Engineer: The target is the SSB domain of single-stranded DNA-binding protein 1 from Klebsiella pneumoniae subsp. pneumoniae: VNKVILVGNLGQDPEVRYMPSGGAVANFTLATSESWRDKQTGEMKEQTEWHRVVLFGKLAEVAGEYLRKGSQVYIEGQLRTRKWTDQSGQDKYTTEVVVNVGGTMQ

The starting antibody Fv, with heavy (HC) and light (LC) chains each numbered sequentially, is: VH: QVQLQQSGPRLVRPSQTLSLTCAISGDSVDSPLVAWSWIRQSPSRGLEWLGRTQVFPEERNDYAVSVKSRITVNPDTSRNQFTLQLNSVTPEDTALYYCAREEIFKGAFDIWGQGTLVTVSS VL: QSALTQPASVSGSPGQSITISCTGTSSDVGRLKYLSWYQQHPDKAPKVLLYEFSKRPSGVSSRFSGSKSGNTASLTISGLQAEDQADYHCSSETSSSAWVFGGGTKLTVL

Analyst: All structures and binding changes here are computed predictions, not measurements.

Engineer: What happens with alanine in place of HC Gln54, tyrosine in place of HC Pro57 and glutamate in place of HC Ile104?

Analyst: The modelled interface deteriorates sharply. In the parent sequence, CDR-H2's Gln54 grazes target Met19 and its Pro57 rests against target Phe56 and Asn100, while the backbone of Ile104 in CDR-H3 hydrogen-bonds to target Arg17. The variant cannot be placed reliably, and no single replacement can be blamed.

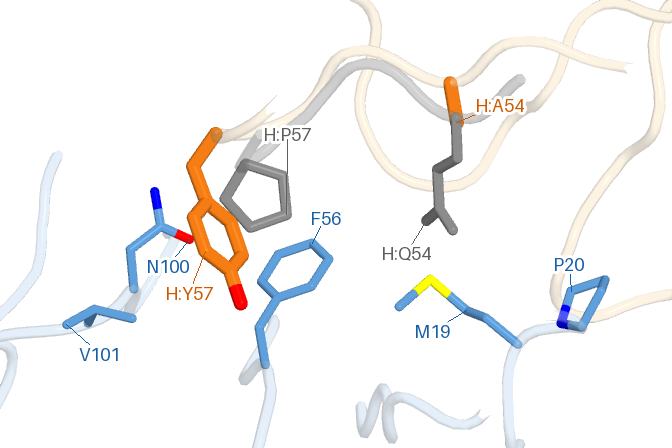
Tyrosine in place of HC Pro57 and alanine in place of HC Gln54 (old gray, new orange), with target Met19, Phe56 and Asn100 in blue. In every panel, a dashed line is a polar contact in that particular model; the text counts only contacts that most of the models share.

Engineer: And leucine in place of HC Phe105, alanine in place of HC Gly107 and isoleucine in place of LC Ser95?

Analyst: This variant comes out ahead in the prediction and becomes the parent sequence. In CDR-H3, leucine keeps the ring's contacts with target Glu15, Val16, Val25 and Asn27 but not Arg17 or Ala26, while alanine settles against Arg17, which glycine only brushes. The CDR-L3 isoleucine just reaches target Pro20 and Ser21. Their contributions cannot be separated.

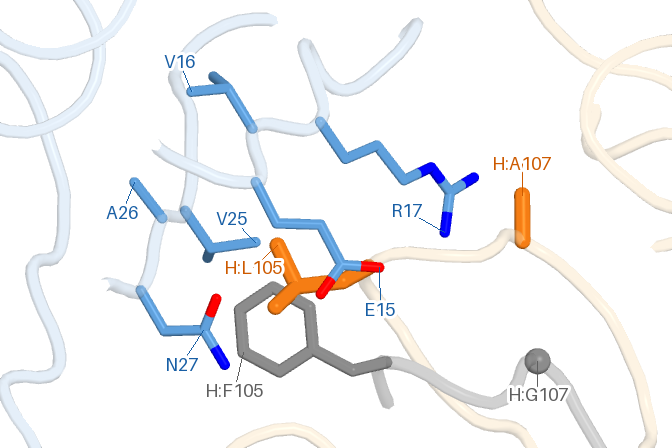
Leucine in place of HC Phe105 and alanine in place of HC Gly107, with target Glu15, Arg17 and Val25.

Engineer: What about leucine in place of HC Arg60?

Analyst: The predicted effect is negative. Neither residue at this CDR-H2 position touches the target consistently, so direct contacts don't explain it. Elsewhere, HC Asp27 loses a salt bridge to target Arg82.

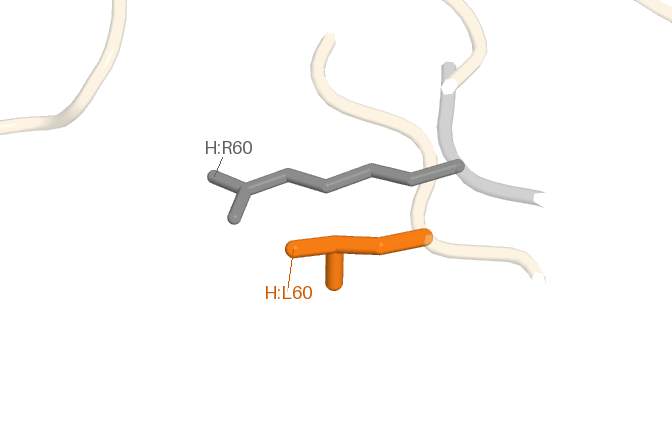
Leucine in place of HC Arg60, with no target residue close enough to draw.

Engineer: Asparagine in place of HC Leu105?

Analyst: That is far less likely to bind, by the model. Leucine lies against target strand residues including Val16 and Val25, whereas asparagine yields no dependable arrangement. A polar amide probably suits that patch poorly.

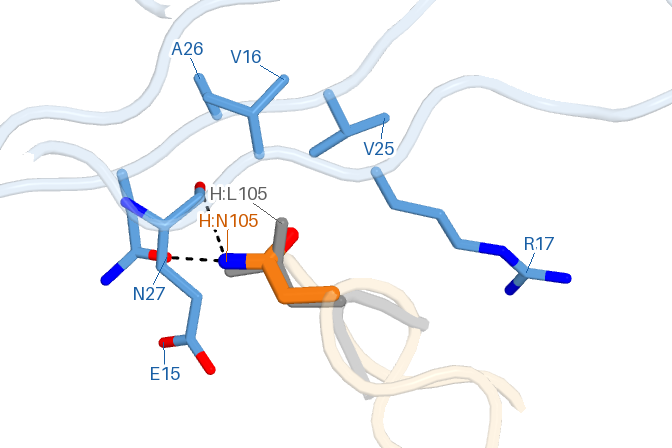
Asparagine in place of HC Leu105, with target Glu15, Val16, Val25 and Asn27.

Engineer: How about alanine in place of HC Ser31, glycine in place of HC Leu33 and phenylalanine in place of HC Pro57?

Analyst: The predicted effect is strongly negative, leaving no trustworthy pose. In the parent sequence, CDR-H1's Ser31 hydrogen-bonds to target Arg82 and its Leu33 covers target Val25, Asn27, Val54 and Phe56, while HC Pro57 also meets target Phe56. The lost hydroxyl, lost hydrophobic packing or added bulk could each matter.

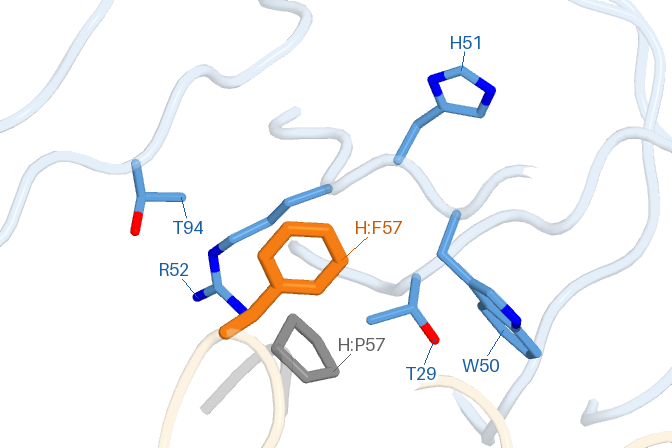
Phenylalanine in place of HC Pro57, with the old binder overlaid on the new pose near target Trp50, His51 and Arg52.

Engineer: Methionine in place of HC Leu105?

Analyst: It comes out behind in the prediction. Methionine still meets target Glu15, Val16 and Val25, trading Asn27 for Arg17. Hydrophobicity alone seems insufficient, and a branched side chain may fit better than a flexible, straight one.

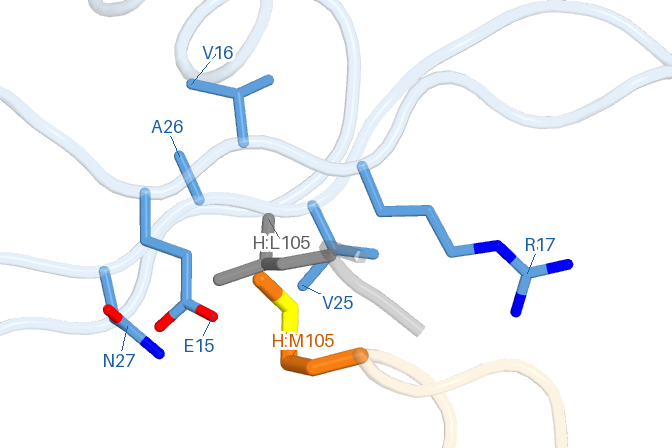
Methionine in place of HC Leu105, with target Val16, Arg17, Val25 and Asn27.

Engineer: What does serine in place of HC Pro57 do?

Analyst: The modelled interface improves, and serine joins the parent sequence. It gives up proline's contact with target Phe56 and makes no lasting one itself, so the benefit may come from letting the loop relax. HC Pro32 gains contact with target Val98 and HC Ser28 hydrogen-bonds to the backbone of target Lys83, although some polar links to target Arg80 and Arg82 disappear.

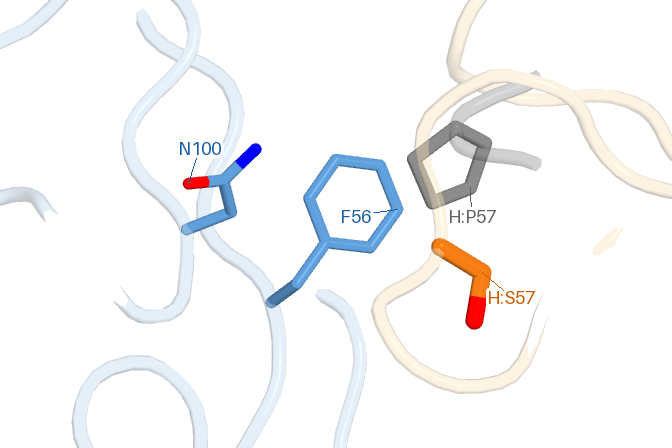
Serine in place of HC Pro57, with target Phe56 and Asn100.

Engineer: And phenylalanine in place of HC Pro32, leucine in place of HC Glu58 and tryptophan in place of HC Glu102?

Analyst: This variant comes out far behind in the prediction, without a credible placement. In the parent sequence, the proline sits against target Val54, Glu96 and Val98, HC Glu58 meets target Val101, and HC Glu102 forms a salt bridge with target Arg17. Crowding and the lost charge pair are plausible causes, but neither is isolated.

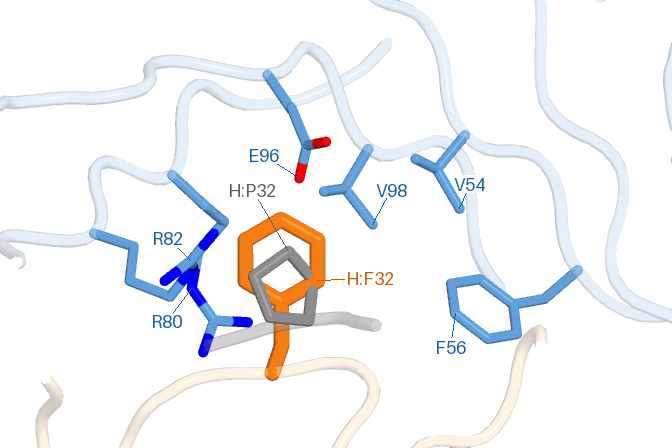
Phenylalanine in place of HC Pro32, with target Val54, Glu96 and Val98.

Engineer: Lysine in place of LC Tyr34?

Analyst: The predicted effect is neutral, so the parent sequence stands. This CDR-L1 tyrosine leans on target Arg17 and hydrogen-bonds to the backbone of target Tyr18. Lysine hardly reaches Arg17, which suggests tyrosine's contacts are dispensable.

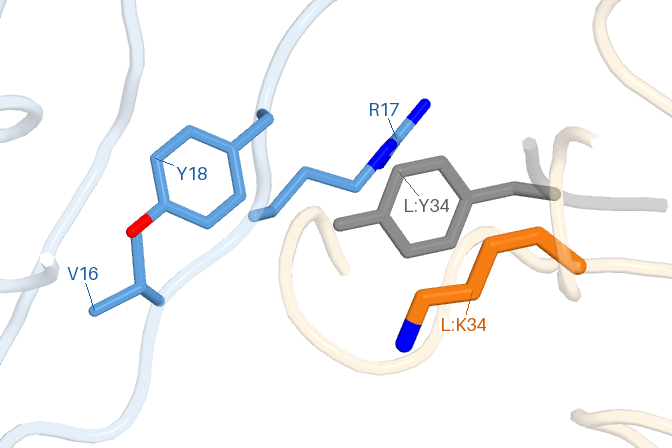
Lysine in place of LC Tyr34, with target Val16, Arg17 and Tyr18.

Engineer: Glycine in place of LC Trp99?

Analyst: The modelled interface holds about level, and tryptophan stays. This CDR-L3 ring only skims target Arg17 and glycine makes no persistent contact, so there is apparently little to lose.

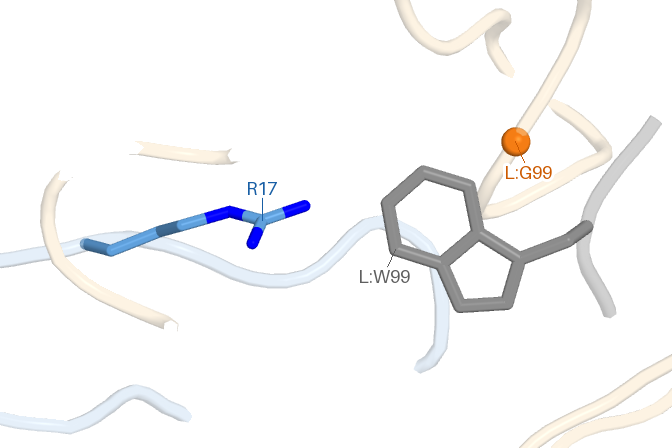
Glycine in place of LC Trp99, with target Arg17.

Engineer: What about tyrosine in place of HC Pro32?

Analyst: It is less likely to bind, by the model. Tyrosine keeps contact with target Val98 and hydrogen-bonds to target Arg80, but leaves Val54 and Glu96, while HC Asp30 loses its salt bridge to Arg80. The ring may be too large for proline's niche.

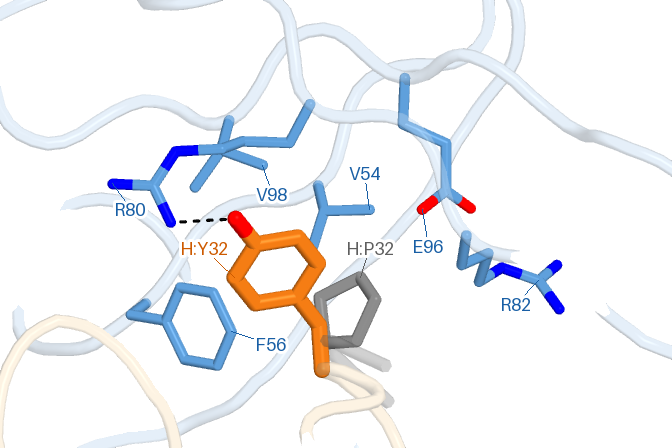
Tyrosine in place of HC Pro32, with target Val54, Arg80 and Val98.

Engineer: And alanine in place of HC Pro32, valine in place of HC Phe56 and glutamate in place of LC Ile95?

Analyst: They come out roughly even in the prediction and are not kept. Alanine only brushes proline's patch. Valine still meets target Phe56, with a backbone hydrogen bond to target Arg80 replacing the ring's packing there, and glutamate touches target Pro20 as isoleucine does. Gains and losses may cancel.

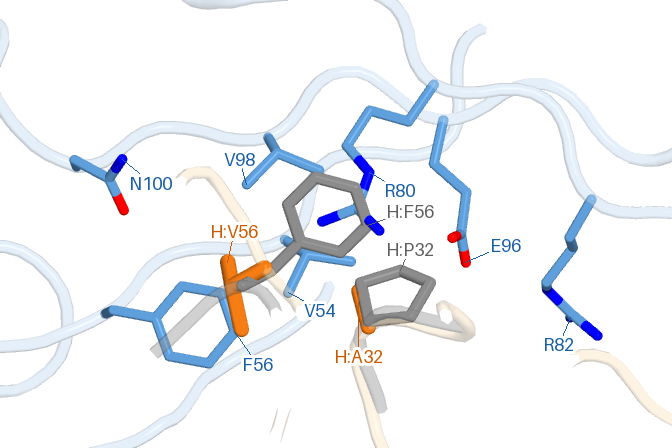
Valine in place of HC Phe56 and alanine in place of HC Pro32, with target Val54, Phe56 and Arg80.

Engineer: Aspartate in place of LC Tyr34?

Analyst: The predicted effect is positive, and this becomes the parent sequence. Tyrosine's packing and hydrogen bond give way to a salt bridge with target Arg17, and LC Lys33 gains contact with target Pro20. Since lysine here changes little, the benefit probably comes from complementary charge more than from removing the ring.

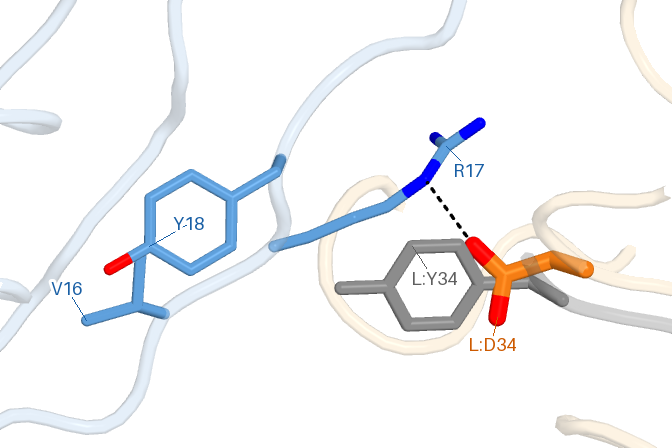
Aspartate in place of LC Tyr34, with target Val16, Arg17 and Tyr18.

Engineer: What about alanine in place of HC Pro32 by itself?

Analyst: It is about as likely to bind, by the model, and proline remains. Alanine retains target Val54 but lets go of Glu96 and Val98. Given the tyrosine result, compactness seems to matter more than those contacts.

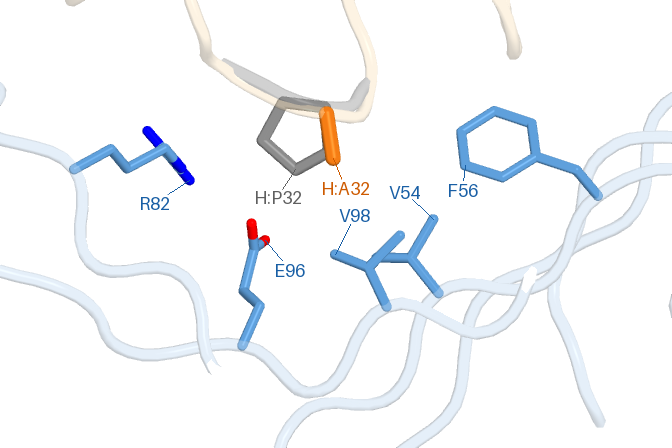
Alanine in place of HC Pro32, with target Val54, Glu96 and Val98.

Engineer: Isoleucine in place of HC Leu105?

Analyst: The predicted effect is negligible, so leucine stays. Isoleucine keeps target Glu15 and exchanges Val16 and Val25 for Arg17 and Ala26. Either branched hydrophobic residue appears to serve.

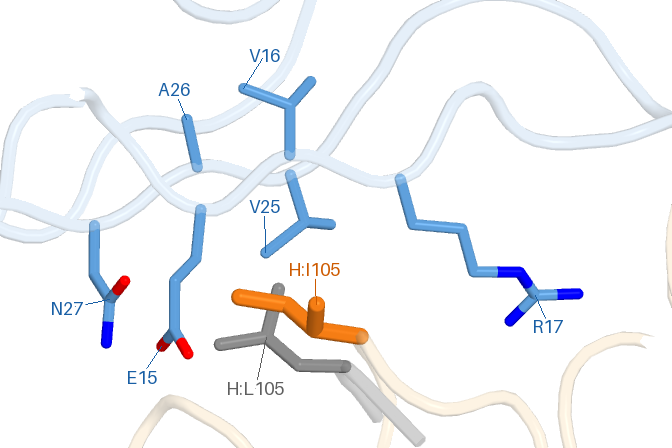
Isoleucine in place of HC Leu105, with target Glu15, Arg17 and Ala26.

Engineer: Which design is best overall?

Analyst: The one carrying HC Ser57, Leu105 and Ala107 with LC Asp34 and Ile95. It comes out far ahead of the start in the prediction, with moderate confidence in its interface: VH: QVQLQQSGPRLVRPSQTLSLTCAISGDSVDSPLVAWSWIRQSPSRGLEWLGRTQVFSEERNDYAVSVKSRITVNPDTSRNQFTLQLNSVTPEDTALYYCAREEILKAAFDIWGQGTLVTVSS VL: QSALTQPASVSGSPGQSITISCTGTSSDVGRLKDLSWYQQHPDKAPKVLLYEFSKRPSGVSSRFSGSKSGNTASLTISGLQAEDQADYHCSSETISSAWVFGGGTKLTVL

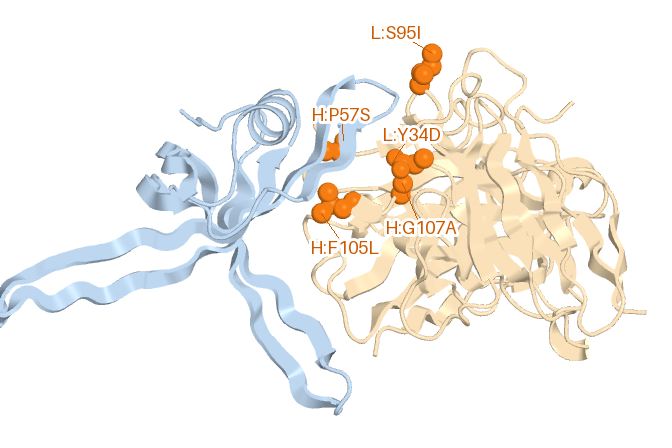
The final complex, with the target pale blue, the binder pale orange and side chains differing from the start as orange spheres.

Engineer: What does this target want from a binder?

Analyst: The predictions favor acidic side chains around target Arg17, at LC Asp34, LC Glu93 and HC Glu102, though only the aspartate's benefit is isolated. They also favor a branched hydrophobic residue at HC 105 against the target's strands, a compact residue at HC 32 beside target Val54, and serine over proline at HC 57.

In the best model, HC Leu33 and HC Phe56 cover the hydrophobic surface of target Val54, Phe56 and Val98, HC Asp30 pairs with target Arg80, and HC Ala107 rests on target Arg17. The predictions argue against asparagine or methionine at HC 105, a large ring at HC 32 and leucine at HC 60. Aromatics at HC 57 and removal of HC Leu33, Glu102 or Ile104 also look risky, but that evidence comes only from combined replacements.